The binder covered a patch of ribonuclease H from Actinomycetes where helices lie beside a β-strand. This surface mixes hydrophobic side chains with many charged ones, arginines in particular. Nothing here was measured experimentally: the structures and the binding effects are all computational predictions.

Target sequence: MIIVSTDGSCLRNPGGAIGWAWVEHDGESASGGGASGTNQIAELWALLEAIRSHPGEQPLLIESDSQYAIKCASEWLAGWRRKGWKTATGSPVKNVELVQAIDAAISGRSGPVRFRWVRGHVGNEFNEIADTLAGVAARAVRDGTLAPTSPRTSAAQTSAPRNAAPSRPAAAAAADDVMTLF

Starting minibinder, 69 residues: MKKYSDEETLEAFKNAGLSLEERLKYLKKQGYDKSSPLYKKLLKQKKEMTYDVYQPKSGSIFKIDLKDY

Predicted complex (target, then binder):
């Protein structure tokens, strides 16, 4: 099983520069950013990049602190597909292009994808690393030291692999429990 | 009455794109309770805050009509 933490950052919501990041619990990380967006766009983009960067048959567990992004990519997705990507009131689904891209990325992957919500900013090591990387990327885009991209043409900002210090055993046990639900 | 295995029922929920709450409501309406293995499994999934993704498999798949429950 591959476990990846994600986070997004938006420097001024709405309209400011955004950053996204994903962090493997046992290896690589990546980040990037866009010239303008929202907190929601940044979170959705981080999920999209995490899925696209981890193809294959292995189970992929993605951690995020955004219930909005998780629900968009999981529980709301099939209903929106059936209803022509409209809300209950008939309005277009918010951020529909990103949500559709996530849907396509999941459908194109041979192995299963699952999401887990984690509380942000309370000592989850990998969520904090992803938060830092997304914020750094957003600031680098704002300051002109990183070229902005968009979800359709994204190039992952590759940083050196980060081996976390030994984490608490509880995280490993939780991962095993999630595997029993596949 | 239970027409399908727990595995078949879970696959039907995934194919229909039901949320976890919709699945729990559906099972409760069909007479499942906390002693039922599938209901207990979904309660654990809710407690652990994990979310399944709709990933339809290619090929001919047994398609359970939820009206048959």
């Amino acid at each position: 099983m591959i476990i990846v933490s994600t986070d997004g950052s938006c420097l001024r919501n709405p309209g400011g520069a955004i950053g996204w990041a994903w962090v493997e619990h046992d290896g690589e990380s990546a980040s990037g950013g866009g010239a303008s967006g929202t907190n929601q766009i940044a979170e959705l983009w981080a999920l999209l990049e995490a899925i696209r960067s981890h193809p294959g048959e292995q189970p992929l567990l993605i951690e995020s602190d955004s219930q909005y992004a998780i629900k968009c990519a999981s529980e709301w997705l099939a209903g929106w597909r059936r209803k022509g990507w409209k809300t209950a009131t008939g309005s277009p689904v918010k951020n529909v292009e990103l949500v559709q891209a996530i849907d396509a990325a999941i459908s194109g992957r041979s192995g299963p994808v699952r999401f887990r919500w984690v509380r942000g900013h309370v000592g989850n090591e990998f969520n904090e690393i992803a938060d830092t990387l997304a914020g750094v990327a957003a600031r680098a885009v704002r300051d002109g030291t990183l070229a902005p991209t968009s979800p359709r043409t994204s190039a992952a900002q590759t940083s050196a692999p980060r081996n976390a210090a030994p984490s608490r055993p509880a995280a490993a046990a939780a991962a095993d429990d999630v595997m029993t639900l596949f | 009455m239970k027409k399908y295995s727990d595995e078949e029922t879970l696959e039907a929920f995934k194919n229909a794109g039901l949320s976890l709450e919709e699945r729990l409501k559906y099972l409760k309406k069909q007479g499942y309770d906390k002693s039922s293995p599938l209901y207990k499994k979904l309660l654990k999934q809710k407690k652990e805050m994990t979310y399944d993704v709709y990933q339809p498999k290619s090929g001919s798949i047994f398609k359970i009509d939820l009206k048959d429950y």

## Mutant 1: positions 50 and 53

The first mutant changed two binder loop residues, threonine 50 to isoleucine and valine 53 to tyrosine. Their earlier contacts were unknown, since the starting design had no reliable placement on the target. Swapped into that design, the pair boosted predicted binding, and the mutant became the current lead.

Ile50 lay against Arg114 and Arg116 of the target's strand. Tyr53 packed among the target's helical Leu77, Asp103 and Ile106 and hydrogen-bonded to Arg81, Asp103 and Ser107. A ring tipped with a hydroxyl plausibly suited this partly greasy, partly polar site, though either mutation could have supplied the gain.

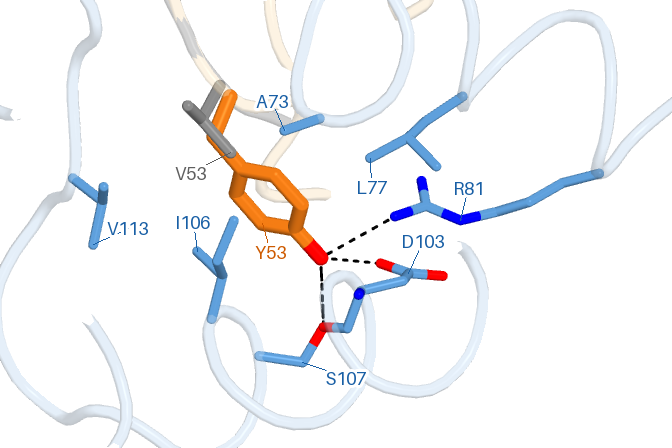
Valine 53 to tyrosine near target Leu77, Arg81, Asp103, Ile106 and Ser107, with the old side chain gray, the new one orange and target residues blue. The close-ups each come from a single predicted structure, whose polar contacts are dashed; the text follows the consensus of the predictions, so the two can differ.

## Mutant 2: positions 51 and 54

This mutant combined tyrosine 51 to arginine with tyrosine 54 to lysine. Tyr51 had rested on the target's Ile70, Lys71 and Glu75 and paired backbones with Phe115, while Tyr54 had touched target Ala78 and Arg81. The resulting complex was predicted to be far looser than with the current lead.

No dependable pose emerged. Losing aromatic packing and bringing positive charge to an arginine-rich surface may both have hurt.

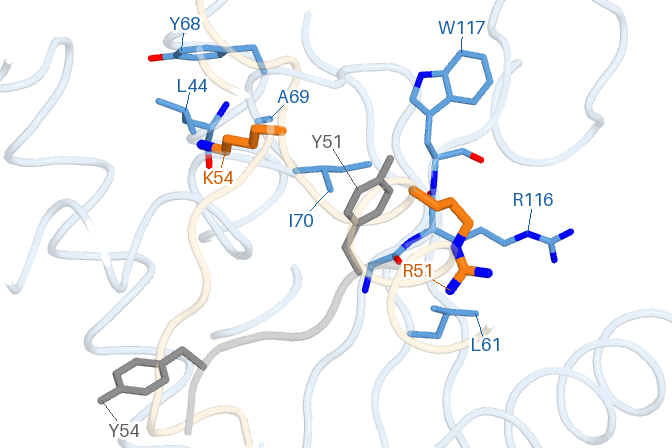
Tyrosine 51 to arginine and tyrosine 54 to lysine, overlaid on the lead's pose, with target Ile70, Phe115, Arg116 and Trp117.

## Mutant 3: positions 21 and 69

The mutations were glutamate 21 to serine, in the binder's second helix, and tyrosine 69 to phenylalanine, at its C-terminus. Neither old residue had kept a steady contact with the target. In silico, the pair raised affinity greatly, and both were carried forward.

Ser21 hydrogen-bonded to the target's Glu75 through its backbone and its side chain, while Phe69 only grazed target Arg82 and Lys83. A serine at the start of a helix can help hold a carboxylate that glutamate would repel. That seemed the likelier explanation, but it was not tested alone.

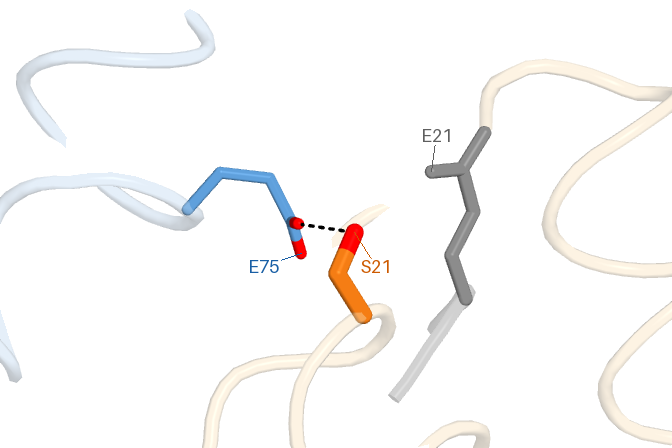
Glutamate 21 to serine, with target Glu75.

## Mutant 4: positions 19 and 55

Two loop mutations came together, serine 19 to threonine and glutamine 55 to isoleucine. Ser19 had sat against the target's Glu75, and Gln55 had hydrogen-bonded to target Ser107. Placed in the current lead, they severely impaired predicted binding.

The binder could no longer be placed with confidence. Both new side chains branch next to the backbone, which may have strained either loop.

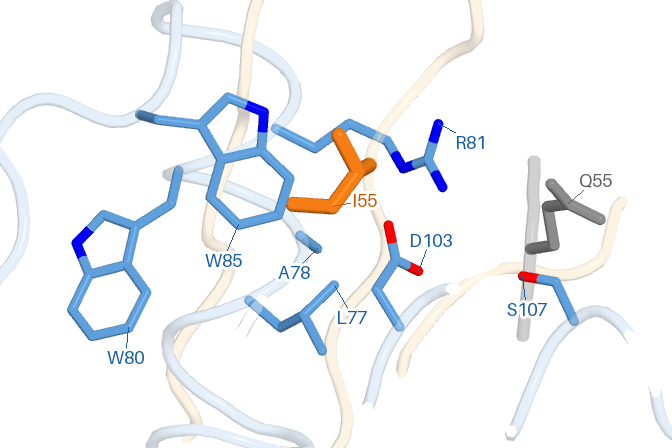
Glutamine 55 to isoleucine, overlaid on the lead's pose, with target Leu77, Arg81, Asp103 and Ser107.

## Mutant 5: positions 7 and 18

Glutamate 7 to methionine, in the binder's first helix, was paired with leucine 18 to aspartate in the following loop. Glu7 had made no lasting contact, and Leu18 had just brushed the target's Arg82. The modelled complex was likely much looser than the current lead's.

It had no reliable pose, a result the sparse earlier contacts did not explain. The binder's own fold may have suffered.

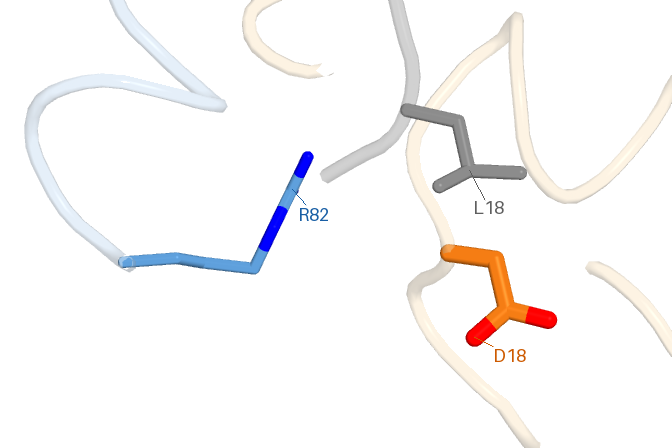
Leucine 18 to aspartate, overlaid on the lead's pose, with target Arg82.

## Mutant 6: position 14

Lysine 14 to valine altered a residue of the binder's first helix that had no steady partner on the target. By computation, it was expected to lower affinity sharply.

Val14 found no partner either, but the binder's Ser21 lost its backbone hydrogen bond to target Glu75. Valine is a poor helix former, so it may have acted indirectly by shifting the segment that followed.

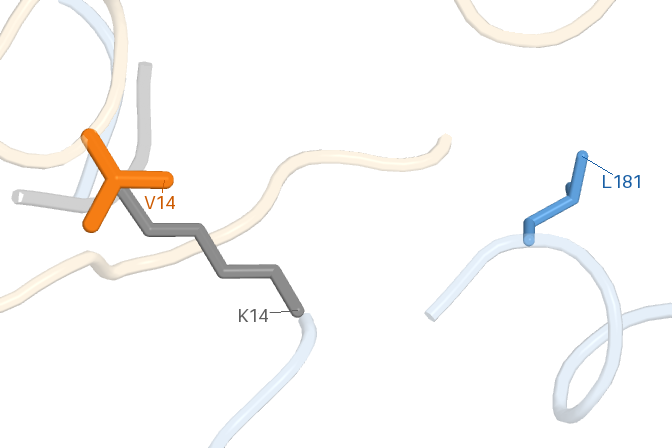
Lysine 14 to valine, with target Leu181.

## Mutant 7: position 22

Glutamate 22 to leucine changed a residue in the binder's second helix that had formed a salt bridge with the target's Arg82. Swapped into the current lead, it greatly weakened predicted binding.

No trustworthy pose remained. Leucine cannot pair with a charge, and since this was the only mutation, the salt bridge was probably an important anchor.

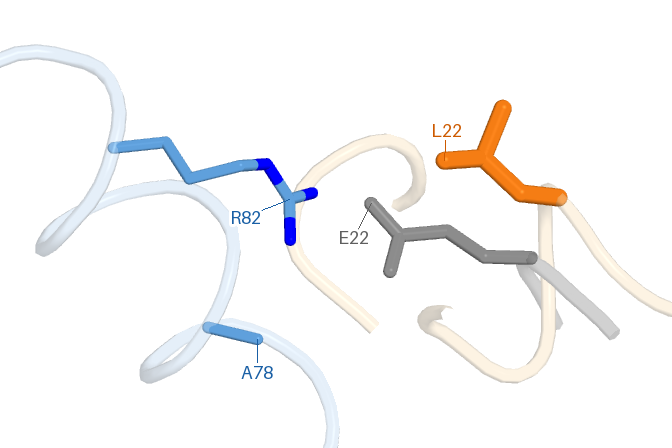
Glutamate 22 to leucine, overlaid on the lead's pose, with target Ala78 and Arg82.

## Mutant 8: positions 20 and 42

This mutant carried leucine 20 to lysine and leucine 42 to valine, in the binder's second and third helices. Leu20 had hydrogen-bonded through its backbone to the target's Glu75, and Leu42 had no regular target contact. The complex bearing both was predicted to be far looser than with the current lead.

Its arrangement was uncertain. Lysine could offer the same backbone bond, so the cause may have been disturbed packing within the binder.

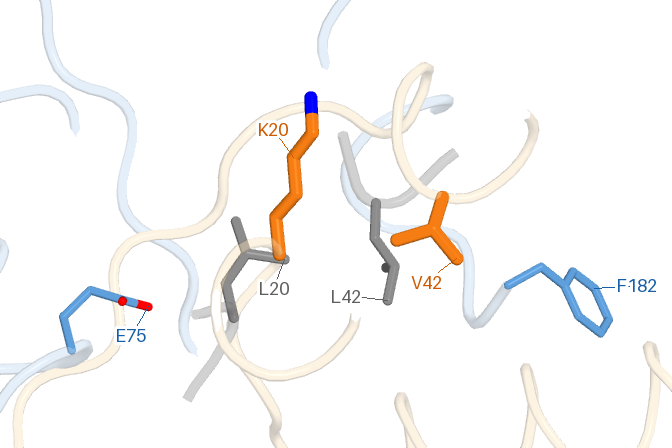
Leucine 20 to lysine and leucine 42 to valine, overlaid on the lead's pose, with target Glu75 and Phe182.

## Mutant 9: position 55

Glutamine 55 to proline replaced the binder loop residue that had hydrogen-bonded to the target's Ser107. In silico, it raised affinity, and this mutant became the current lead.

Pro55 nestled against target Ile106 and Ser107. Elsewhere, the binder's Gly17 gained a backbone hydrogen bond to target Arg82, and its Tyr51 picked up packing against target Lys71. Proline restricts the backbone and may have steadied the loop in its bound shape, which the isoleucine of mutant 4 would not have done in the same way.

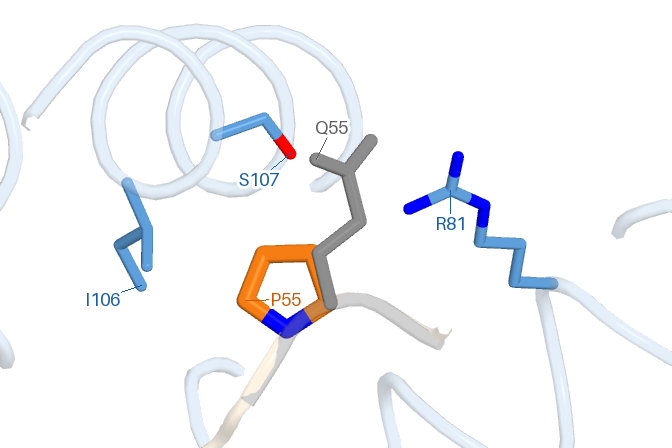
Glutamine 55 to proline, with target Arg81, Ile106 and Ser107.

## Mutant 10: position 20

Leucine 20 to tyrosine was made where the binder's backbone had bonded to the target's Glu75. Introduced into the current lead, it badly impaired modelled binding.

The mutant had no convincing pose, and a backbone contact alone did not explain why. Leucine may have fitted the start of this helix in a way that neither a bulky ring nor the earlier lysine could.

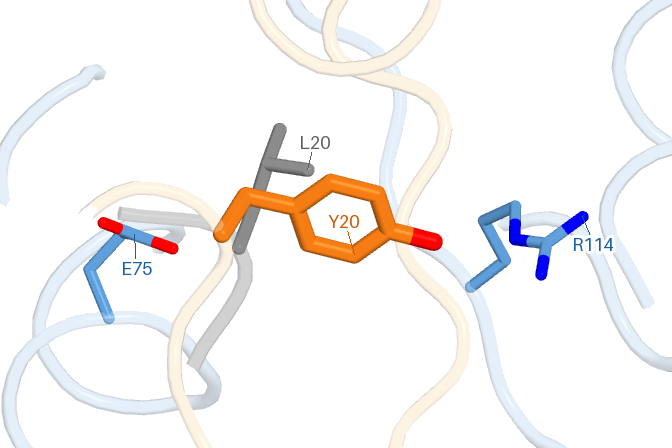
Leucine 20 to tyrosine, overlaid on the lead's pose, with target Glu75 and Arg114.

## Mutant 11: position 51

Tyrosine 51 to glutamine changed the binder residue that had covered the target's Ile70, Lys71 and Glu75 and bonded to the backbone of Phe115. The predicted complex was much looser than the current lead's.

The binder took a different pose, with Gln51 against target Thr132. A flexible polar side chain probably could not stand in for the broad ring at the original site.

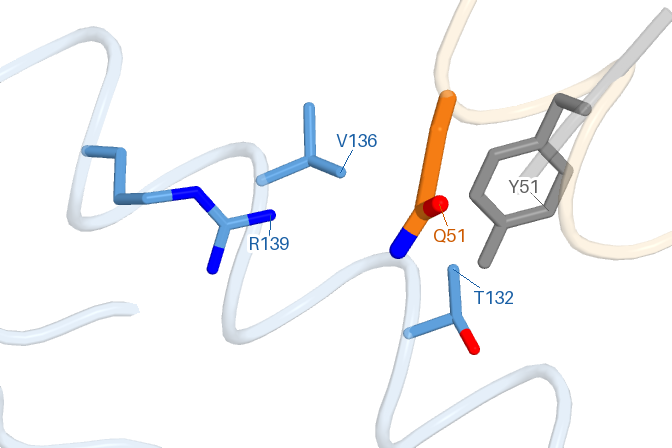
Tyrosine 51 to glutamine, with the lead overlaid on the mutant's pose, beside target Thr132, Val136 and Arg139.

## Mutant 12: position 52

Next came aspartate 52 to glutamine. The binder's Asp52 had leaned on the target's Arg114 and formed a salt bridge with it. Computed affinity fell steeply.

No pose could be assigned with confidence. A neutral, longer amide can still hydrogen-bond, so the result suggested that aspartate's charge, and perhaps its short reach, mattered here.

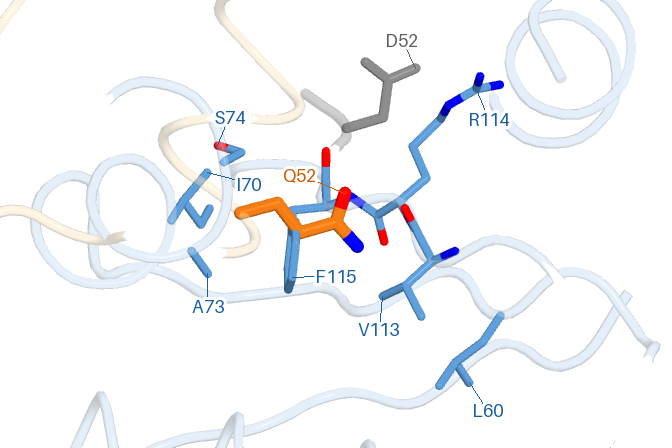
Aspartate 52 to glutamine, overlaid on the lead's pose, with target Ser74, Val113, Arg114 and Phe115.

## Mutant 13: position 51

Tyrosine 51 to tryptophan enlarged the binder's ring over target Ile70, Lys71 and Glu75, beside the backbone bond to Phe115. Swapped into the current lead, it left predicted binding about the same and was not kept.

Trp51 preserved all those contacts, and the binder's Ile50 additionally reached target Leu181. Taken with the arginine and glutamine mutants, this suggested that an aromatic face mattered more than tyrosine's hydroxyl.

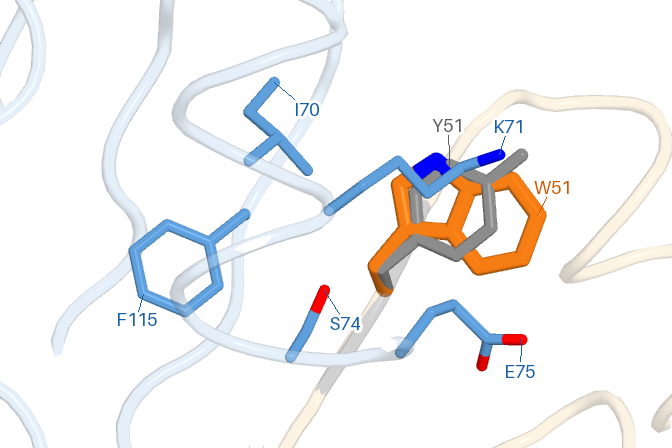
Tyrosine 51 to tryptophan, with target Ile70, Lys71, Glu75 and Phe115.

## Mutant 14: positions 41 and 50

Lysine 41 to leucine, in the binder's third helix, accompanied isoleucine 50 to tyrosine. Lys41 had hydrogen-bonded to the backbone of target Thr180 and touched Leu181, while Ile50 had lain on target Arg114, Arg116 and Val178. The complex was predicted to be looser than with the current lead.

Leu41 held no steady contact. Tyr50 kept both target arginines but traded Val178 for Leu61, and the binder's Tyr53 stopped packing against target Asp103. A weaker hold on the target's C-terminal end was a plausible cause, to which either mutation could have contributed.

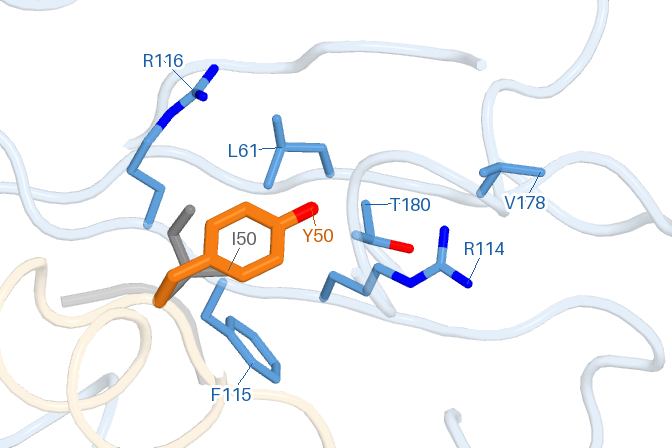
Isoleucine 50 to tyrosine, with target Leu61, Arg114, Arg116 and Val178.

## Mutant 15: positions 21 and 50

The mutations were serine 21 to histidine and isoleucine 50 to leucine. Ser21 had bonded to the target's Glu75, and Ile50 had contacted target Arg114, Arg116 and Val178. In silico, the pair lowered affinity greatly.

The binder moved, with His21 skimming target His25 and Leu50 meeting target Ile129 and Leu133. Histidine may have been too large to reproduce serine's bonding, although leucine's different branching could also have counted.

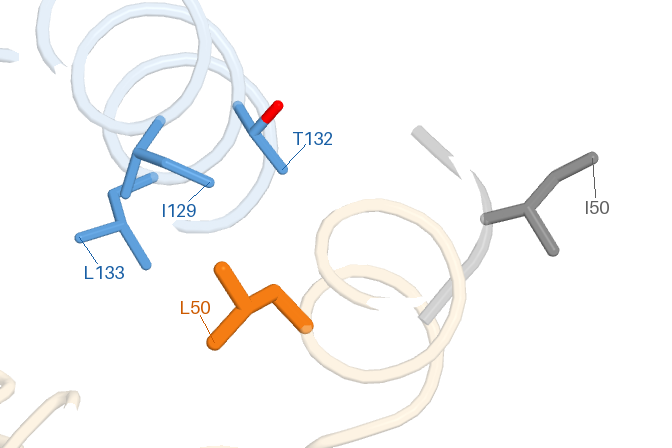
Isoleucine 50 to leucine, with the lead overlaid on the mutant's pose, beside target Ile129, Thr132 and Leu133.

## Mutant 16: positions 20 and 52

Leucine 20 to tyrosine and aspartate 52 to glutamine were combined, at binder positions that had engaged the target's Glu75 and Arg114, respectively. Placed in the current lead, they severely impaired predicted binding.

As with each mutation alone, no reliable pose appeared, so neither seemed to compensate for the other.

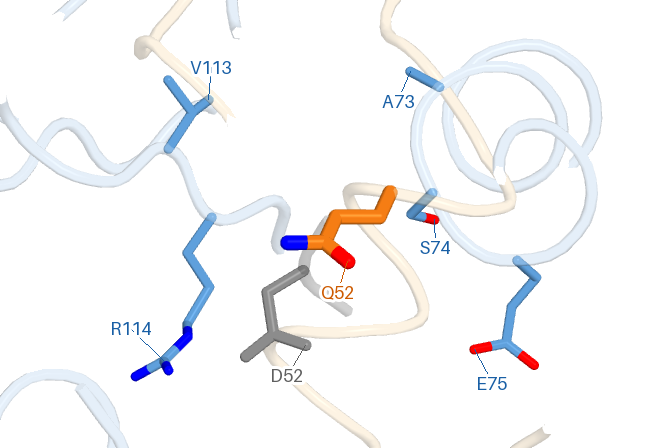
Aspartate 52 to glutamine, overlaid on the lead's pose, with target Ser74, Glu75 and Arg114.

## Mutant 17: positions 49 and 50

This mutant joined methionine 49 to isoleucine with isoleucine 50 to lysine. Met49 had packed against target Gln67 and Trp117 and paired backbones with the latter, while Ile50 had rested on target Arg114, Arg116 and Val178. The modelled complex was likely far looser than the current lead's.

The binder had no clear placement. Lysine may have been repelled by the target's arginines, or isoleucine may have fitted poorly where flexible methionine had been.

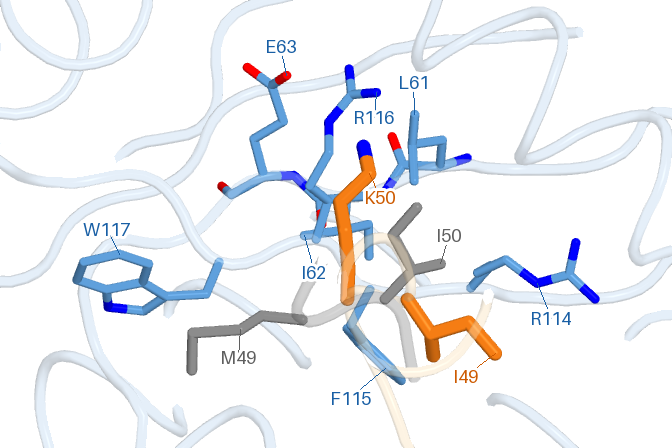
Methionine 49 to isoleucine and isoleucine 50 to lysine, overlaid on the lead's pose, with target Arg114, Phe115, Arg116 and Trp117.

## The final design and what the target favored

Mutant 9 was the best overall, with a confidently modelled interface and far better predicted binding than the start. It carried glutamate 21 to serine, threonine 50 to isoleucine, valine 53 to tyrosine, glutamine 55 to proline and tyrosine 69 to phenylalanine.

Final sequence: MKKYSDEETLEAFKNAGLSLSERLKYLKKQGYDKSSPLYKKLLKQKKEMIYDYYPPKSGSIFKIDLKDF

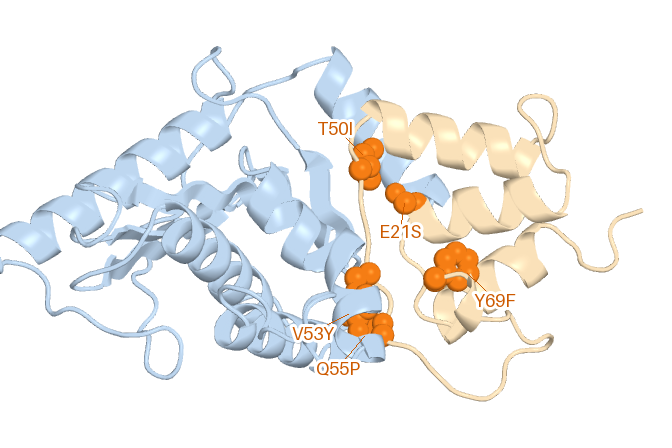
The whole final complex, with the target pale blue, the binder pale orange and the side chains that differ from the start as orange spheres.

The predictions favored a binder loop that paired its backbone, at Met49 and Tyr51, with Trp117 and Phe115 of the target's strand. Single mutations in that loop supported an aromatic ring at position 51, an aspartate at 52 facing target Arg114, and a proline at 55 against target Ile106 and Ser107. Hydrophobic Ile50 and the ring and hydroxyl of Tyr53 were favored as a pair.

A second anchor lay at the start of the binder's second helix. Here the predictions preferred leucine at 20, a small hydrogen-bond donor at 21 for target Glu75, and an acid at 22 for target Arg82. The binder's Lys41 also helped cover the target's C-terminal end, though positions 21 and 41 were only changed alongside others.

The predictions argued against neutralizing the binder's acids at 22 and 52, removing the ring at 51 and, less certainly, adding positive charge near the target's arginines. They also counselled care at binder positions such as 14 and 20, where side chains with no steady target contact still proved costly to replace.